Side-chain swaps in a minibinder against a methyltransferase

The target is a class I SAM-dependent methyltransferase from Streptomyces erythrochromogenes.

Target sequence: MLGLRFRRQPRLFRDPLPLPIQHLPEQGITVHPGRAEHLPFPDGAFDAVTASWVLHYTDDPQAAIGEMLRVLDRDDPHARIVLVQGTPDNHMVELLNRHCVLPAGEQDDHQGHLLHLAARQCVEAGLTDVSYRAVDAALVPDPGAPDRQAAQTARILADFWHAHHPDNPAMRASLEQDLLAHYGAGHQAVDDSAVLVTARRP

Starting binder sequence: MSDEELVALALEALAKILKEEYGVKIEIEFTEEDGKRRITRIKFVVSDDPPYPPPGFGILLAVKPEDNEIHVITL

Folding the sequences together gives this model.
């Protein structure tokens, strides 16, 4: 198993998850180690592929979408790819970029182009029935006072991609100030608004 | 299995991994339209006691629903 991938920064990889395979096969789900750019399945093996918040973690999103198309039986009338990605300017992405990604000297995350790339590749492969639907998504802290919610959310967001970064404490502090204002204004979650994209045969 | 049920299945698989290792739950809210379930909200709910910081998370799931064949790729 390749382990769970974080952003495109190799030095931010985390240790592999312990024993995820053992928990899922008992529920009728087979877990495979792999990379999205090289799926361990033959051509045309499946009639559906879904990927949720995957593409921005891949080294080569075009190759990853290519592999999803390769393993899909596109001659099957029910063949479809279903993708979920965050919108490019949702609040969570803005917070991560402003307080973590850009201060670390990294390229900011723009997930919106990934959906356009995916849709275009699916159309070129014959999955021309493409639809888009907005889906609410959010990070929800424990109930509590705004300062506790801000501290909890700041820890989660700073650790999301930068848990081992030397500036992590400064990232947390910067996030916490912004989030204190957010929760102090009465908001109860950080928005991670997403789009669900489906591509299928006409 | 509808498209949004496929997404929900993938997220439920991810939720087991995240809950056990990182203390994050995924709660999915639905509405019903024309006899089909539609996702209205996906919540990433934080717990107080995670053993590790949460990773960036995403999941790929490849399925043959008619054959009950479900495969998850962990990234």
């Amino acid at each position: 198993m390749l382990g769970l991938r974080f952003r495109r920064q190799p030095r931010l990889f985390r240790d592999p998850l312990p024993l995820p395979i053992q928990h899922l096969p008992e529920q009728g789900i087979t877990v495979h180690p792999g990379r999205a750019e090289h799926l361990p399945f033959p051509d045309g093996a499946f009639d559906a592929v879904t990927a949720s918040w995957v593409l921005h973690y891949t080294d080569d999103p075009q190759a990853a979408i290519g592999e999803m198309l390769r393993v899909l039986d596109r001659d099957d009338p029910h063949a479809r790819i279903v993708l979920v990605q965050g919108t490019p300017d949702n609040h969570m992405v803005e917070l991560l970029n402003r307080h973590c990604v850009l201060p670390a000297g990294e390229q900011d995350d723009h997930q919106g182009h990934l959906l356009h790339l995916a849709a275009r590749q699916c159309v070129e492969a014959g999955l021309t029935d493409v639809s888009y639907r907005a889906v609410d998504a959010a990070l929800v802290p424990d109930p509590g006072a705004p300062d506790r919610q801000a501290a909890q959310t700041a820890r989660i967001l700073a650790d999301f991609w930068h848990a081992h970064h030397p500036d992590n404490p400064a990232m947390r502090a910067s996030l916490e100030q912004d989030l204190l204002a957010h929760y102090g204004a009465g908001h109860q979650a950080v928005d991670d608004s997403a789009v669900l994209v489906t591509a299928r045969r006409p | 299995m509808s498209d949004e049920e496929l997404v929900a299945l993938a997220l439920e698989a991810l939720a087991k991994i995240l809950k056990e290792e990182y203390g994050v739950k995924i709660e999915i809210e639905f509405t019903e339209e024309d006899g089909k379930r539609r996702i209205t909200r996906i919540k990433f709910v934080v717990s107080d006691d995670p053993p590790y910081p949460p990773p960036g998370f995403g999941i790929l799931l490849a399925v043959k629903p008619e054959d009950n064949e479900i495969h998850v790729i962990t990234l």

All structures and changes in binding here are computed predictions, and none has been checked by measurement.

1. True or false: with arginine in place of Tyr52 and asparagine in place of Gly58, the binder holds the target less tightly than its parent, the best design so far. Prediction: true, it binds less tightly. Loop position 52 has no lasting target contact either way. Binder Gly58 only grazes the target, whereas asparagine rests against target Val54 and Tyr57. A side chain may crowd this spot, but the two swaps cannot be separated. The starting design remains the parent.

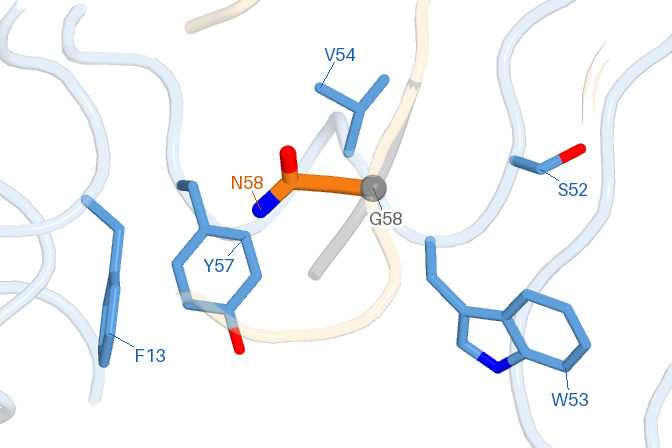
Asparagine in place of Gly58 near target Trp53, Val54 and Tyr57, with the old residue gray, the new one orange and target residues blue. Here and below, any dashes link polar atoms that lie close in one sampled model; only those that persist from model to model count as bonds in the text.

2. Is binding preserved with glutamate in place of Leu6 and isoleucine in place of Val46? Prediction: no, it is greatly reduced. In the binder's helix, position 6 trades packing against target Thr50 for a salt bridge with Arg80. On binder strand 2, isoleucine keeps valine's contacts and adds packing against target Val140 and Pro141. Partly burying a charge where leucine sat may cost more than the bridge repays, though the larger isoleucine could also contribute. Both swaps are dropped.

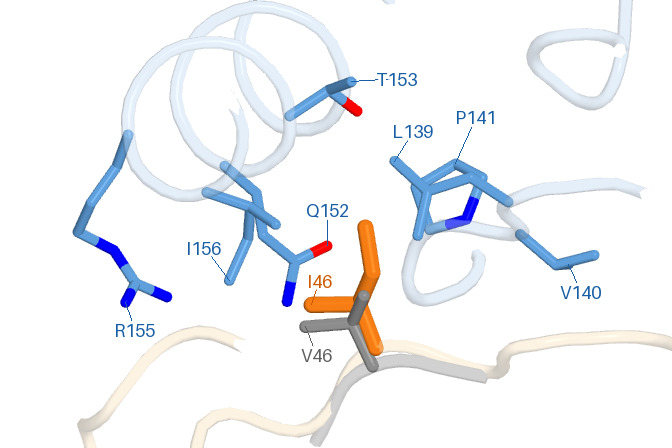
Isoleucine in place of Val46, among target Leu139, Val140, Pro141, Gln152 and Ile156.

3. Is leucine in place of Gly56 a neutral change for binding? Prediction: yes, neutral. This loop glycine hardly meets the target, while leucine reaches target Gln9, Pro10 and Tyr57. There seems to be room for it, but the added contact brings no clear benefit, and glycine stays.

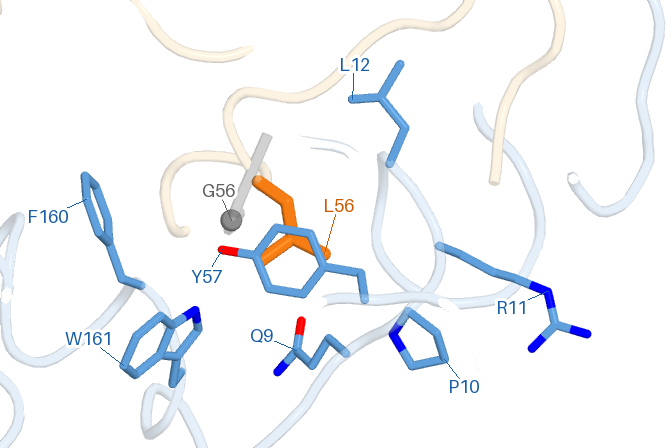
Leucine in place of Gly56, near target Gln9, Pro10 and Tyr57.

4. True or false: tyrosine in place of both Ile59 and Leu60 strengthens binding. Prediction: false; binding gets weaker. On binder strand 3, Ile59 shares a backbone hydrogen bond with target Ser52, and Leu60 nestles against target Val49 and Met68. The tyrosines lose these contacts, and binder Val63 loses its backbone bond to target Asp47. One or both rings may be too bulky for the strands to pair closely. Neither is kept.

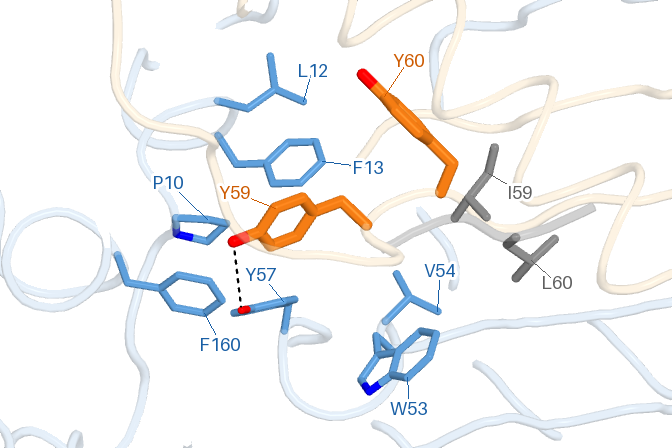
Tyrosine in place of Ile59 and Leu60 near target Trp53, Val54 and Tyr57, with the old binder overlaid on the new pose.

5. Would the binder bind better or worse with serine in place of Gly58 and glutamate in place of Lys64? Prediction: worse. Serine only brushes target Val54. On binder strand 3, Lys64 lies against target Phe46; glutamate gives that up and sits near the similarly negative target Asp47. Repulsion is a plausible cause, but so is losing Gly58, which step 1 also replaces. The parent stands.

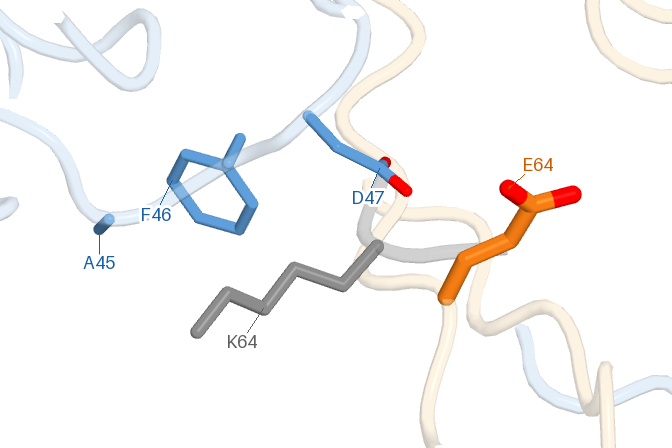
Glutamate in place of Lys64, beside target Ala45, Phe46 and Asp47.

6. True or false: lysine in place of Tyr52 makes the binder bind less tightly than the parent. Prediction: false; binding is roughly equal. Neither loop residue makes lasting contact with the target, and tyrosine stays. Tolerance of a positive charge here suggests, without proving it, that the asparagine is the trouble in step 1.

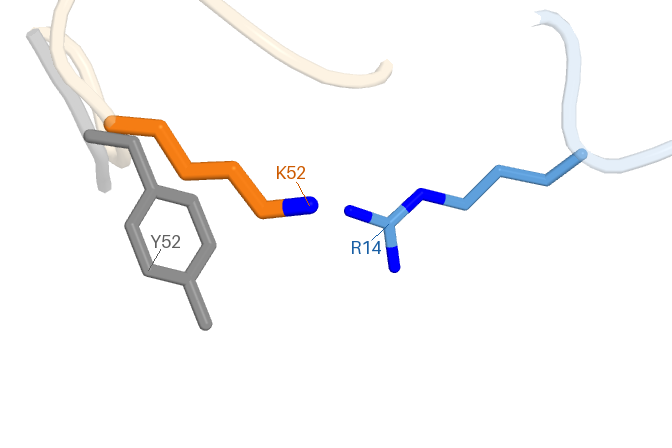
Lysine in place of Tyr52, shown with target Arg14.

7. Is binding preserved with leucine in place of Lys43? Prediction: yes, essentially preserved. Either residue leans on target Val140 from binder strand 2, so the hydrocarbon stem of lysine probably already does what leucine can. Binder Thr40 gains a backbone bond to target Asp136 to no clear effect, and the swap is not adopted.

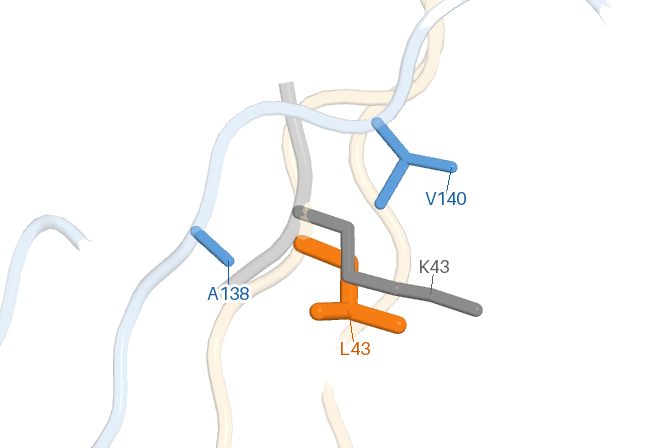
Leucine in place of Lys43, next to target Ala138 and Val140.

8. Is aspartate in place of Glu66 neutral as far as binding goes? Prediction: yes, neutral. The binder's loop glutamate lies near target Asp47, while the shorter aspartate has no regular partner. Separating the two acids earns nothing evident, perhaps because water already screens them. The parent is unchanged.

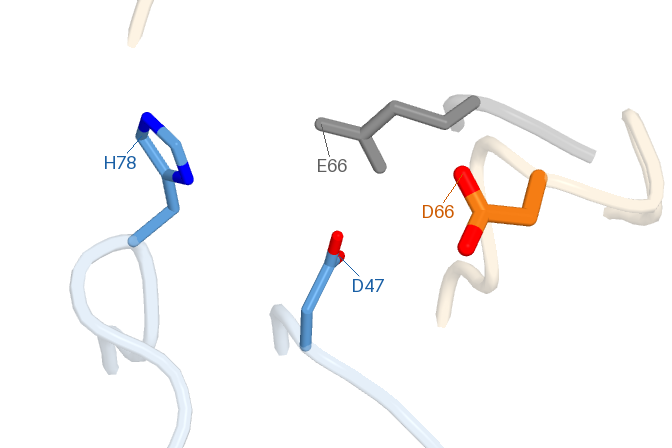
Aspartate in place of Glu66, with target Asp47 and His78.

9. Would binding be better or worse with methionine in place of Lys43? Prediction: neither, it should be similar. Methionine touches target Val140 just as lysine and leucine do. This supports the idea that the contact needs some nonpolar surface and is indifferent to the positive charge. Lysine stays.

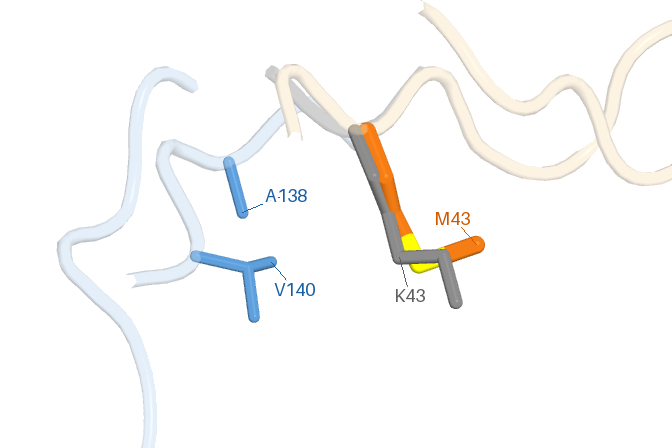
Methionine in place of Lys43, next to target Ala138 and Val140.

10. True or false: glutamate in place of Asp48 loosens binding relative to the parent. Prediction: false; binding is about equal. In a binder loop, Asp48 forms a salt bridge with target Arg148 but also sits near the negative target Asp142. Glutamate loses the bridge and only skims target Asp142 and Gln152, so lost attraction and eased repulsion may cancel. The swap is set aside.

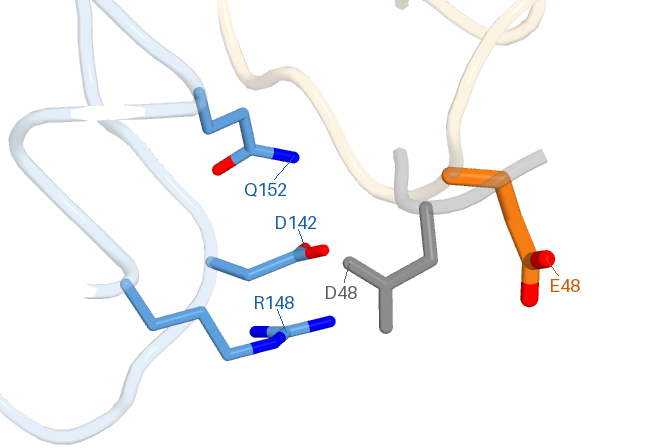
Glutamate in place of Asp48, near target Asp142, Arg148 and Gln152.

11. Is binding preserved with histidine in place of Tyr22? Prediction: yes, essentially preserved. Neither ring engages the target consistently from this position in the binder's helix, which probably explains the tolerance. The neighboring binder Glu21 picks up a contact with target Leu19, but the parent stays as it is.

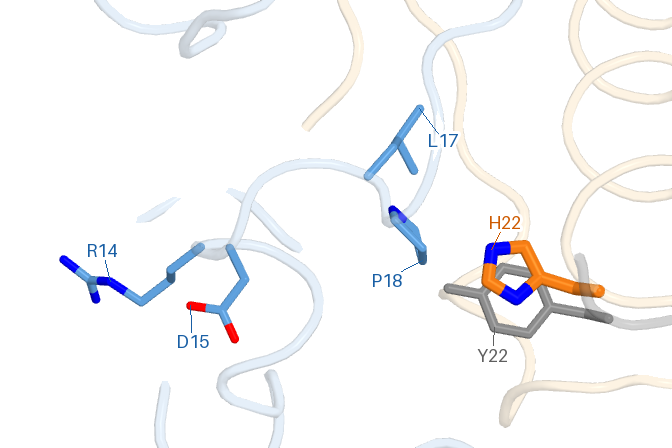
Histidine in place of Tyr22, with target Arg14, Asp15, Leu17 and Pro18.

12. Is tryptophan in place of Asp48 a neutral change? Prediction: yes, neutral. The swap removes both the salt bridge to target Arg148 and the like-charge pairing with target Asp142, and the large ring merely grazes target Gln152. As in step 10, this loop position seems to contribute little on balance. Aspartate is retained.

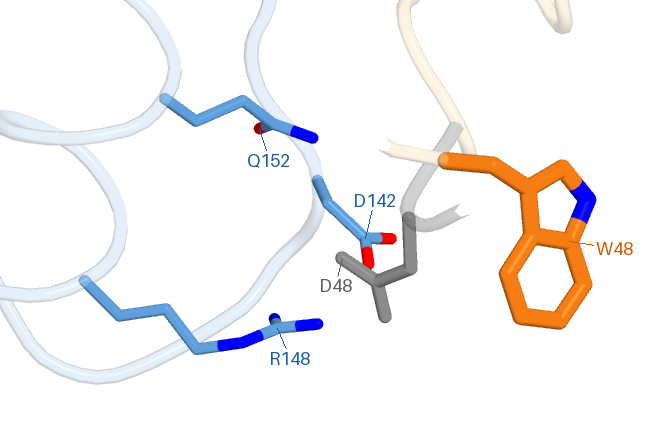
Tryptophan in place of Asp48, near target Asp142, Arg148 and Gln152.

13. True or false: methionine in place of Ile42, together with valine in place of Phe57, strengthens binding. Prediction: false; binding weakens. On binder strand 2, methionine keeps isoleucine's backbone bonds and its contacts with target Trp53, Val135 and Ala137. In the loop, binder Phe57 meets target Phe160, a contact the smaller valine loses. The missing aromatic pairing is the likelier cause, though replacing a strand-favoring isoleucine could matter too. Both swaps are discarded.

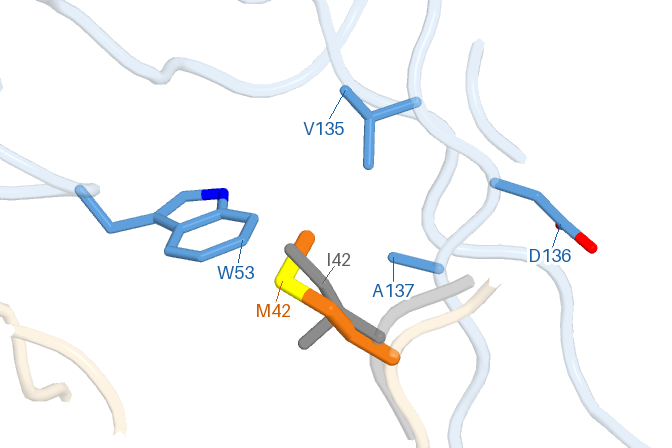
Methionine in place of Ile42, against target Trp53, Val135 and Ala137.

14. Would the binder do better or worse with serine in place of Glu21? Prediction: neither, binding should be similar. From the binder's helix, both residues touch target Pro18, so that contact apparently needs neither length nor charge. The parent keeps its glutamate.

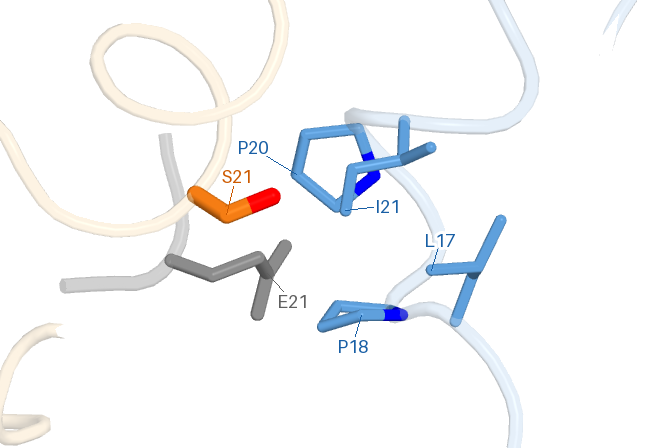
Serine in place of Glu21, near target Leu17, Pro18, Pro20 and Ile21.

15. True or false: with arginine in place of Glu21 and aspartate in place of Glu66, the binder binds less tightly than the parent. Prediction: false; binding is roughly equal. Arginine leaves target Pro18 and just reaches Pro20, while aspartate again withdraws from target Asp47. Since the aspartate alone is predicted to be neutral, the charge reversal at binder position 21 also seems tolerated in this parent. Neither swap goes forward.

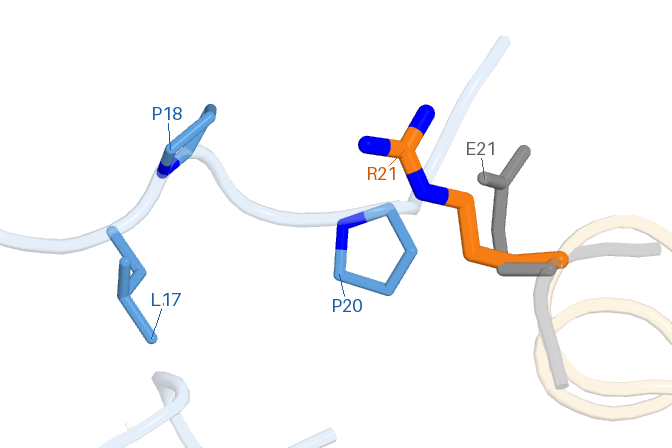
Arginine in place of Glu21, near target Leu17, Pro18 and Pro20.

16. Is binding preserved with aspartate in place of Glu4 and isoleucine in place of Ala13? Prediction: preserved and improved. Both lie in the binder's helix. Aspartate keeps the salt bridge to target Arg133 but loses glutamate's contact with target Leu196. Alanine scarcely reaches target Leu24 and Ile29, whereas isoleucine settles against Ile29, and binder Ile17 now meets target Ile21. Fuller packing of this hydrophobic patch is a reasonable explanation, although neither swap is tested alone. The design with both becomes the parent.

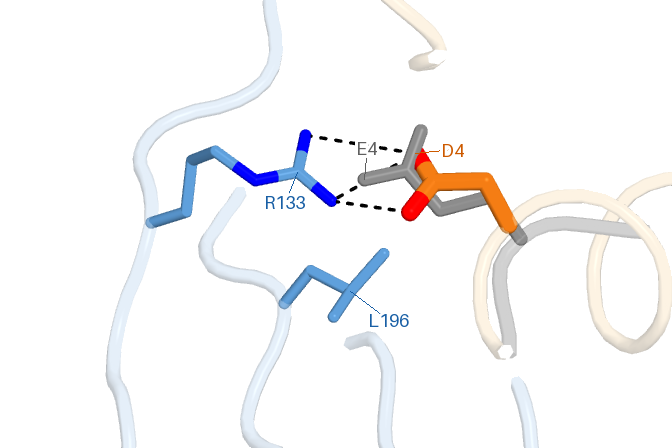
Aspartate in place of Glu4, with target Arg133 and Leu196.

17. Is leucine in place of Ile73 neutral for binding? Prediction: yes, it is level with the new parent. On binder strand 4, isoleucine contacts target His32, Leu39, Pro40 and Phe41. Leucine keeps His32 but shifts to target Gly34 and Arg35, and binder Thr74 loses its backbone bond to His32. The exchange appears to be about even, and isoleucine stays.

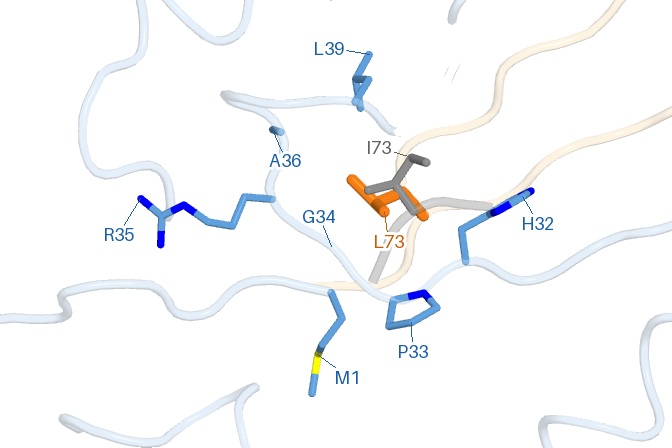
Leucine in place of Ile73, among target His32, Gly34, Arg35 and Leu39.

18. True or false: lysine in place of Leu9 strengthens binding. Prediction: true, binding improves. This helix leucine has no stable target contact, and lysine only brushes target Ile29, so its own contacts do not explain the gain. Elsewhere, binder Ile13 gains packing against target Leu24, binder Thr74 meets target Leu17, and binder Glu21 forms a salt bridge with target Arg14. Some contacts lapse, including binder Val7 with target Val82. The helix may be seated a little differently. The swap is kept.

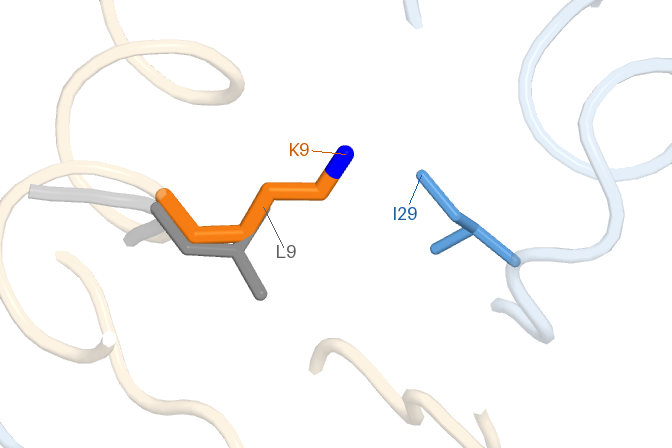
Lysine in place of Leu9, shown with target Ile29.

The best design carries aspartate in place of Glu4, lysine in place of Leu9 and isoleucine in place of Ala13. It is predicted to bind far better than the starting design, and its interface is modelled with confidence.

Final binder sequence: MSDDELVAKALEILAKILKEEYGVKIEIEFTEEDGKRRITRIKFVVSDDPPYPPPGFGILLAVKPEDNEIHVITL

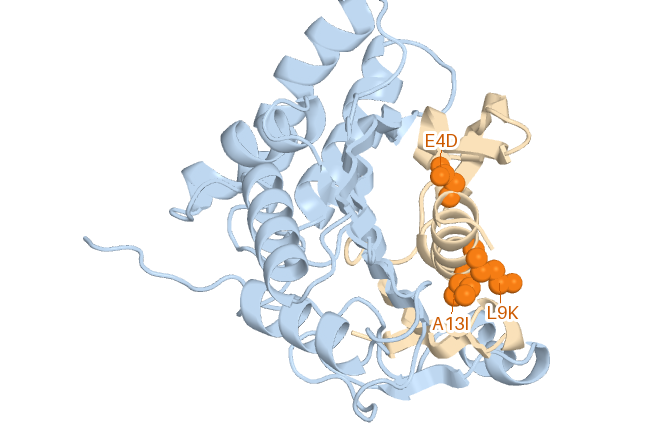
The whole final complex, with the target pale blue, the binder pale orange and the side chains that differ from the start as orange spheres.

What does this target want from a binder? The predictions favor strands that pair with its backbone: binder positions 40 to 46 along target Asp136 to Asp142, 59 to 63 along target Asp47 to Ser52, and 70 to 74 along target Thr30 to Gly34. Nonpolar side chains accompany this pairing, with binder Ile42 and Phe44 on target Trp53, and binder Val46 on target Leu139 and Ile156. The favored designs also keep aliphatic residues at binder positions 59 and 60, glycine at 58, and an aromatic ring at 57 facing target Phe160.

In the binder's helix, the predictions favor an acid at position 4 for target Arg133, leucine at 6 against target Thr50, lysine over leucine at 9, and isoleucine at 13 to cover target Leu24 and Ile29. Binder positions 21, 22, 43, 48, 52, 56, 66 and 73 accept the swaps tried without clear gain.

The predictions lean against acids at binder positions 6 and 64, a side chain at 58, bulky rings at 59 and 60, and a small residue at 57. Each of these cautions is an inference from paired swaps. Added contacts alone are a poor guide, since even a design with a new salt bridge can be predicted to bind far worse.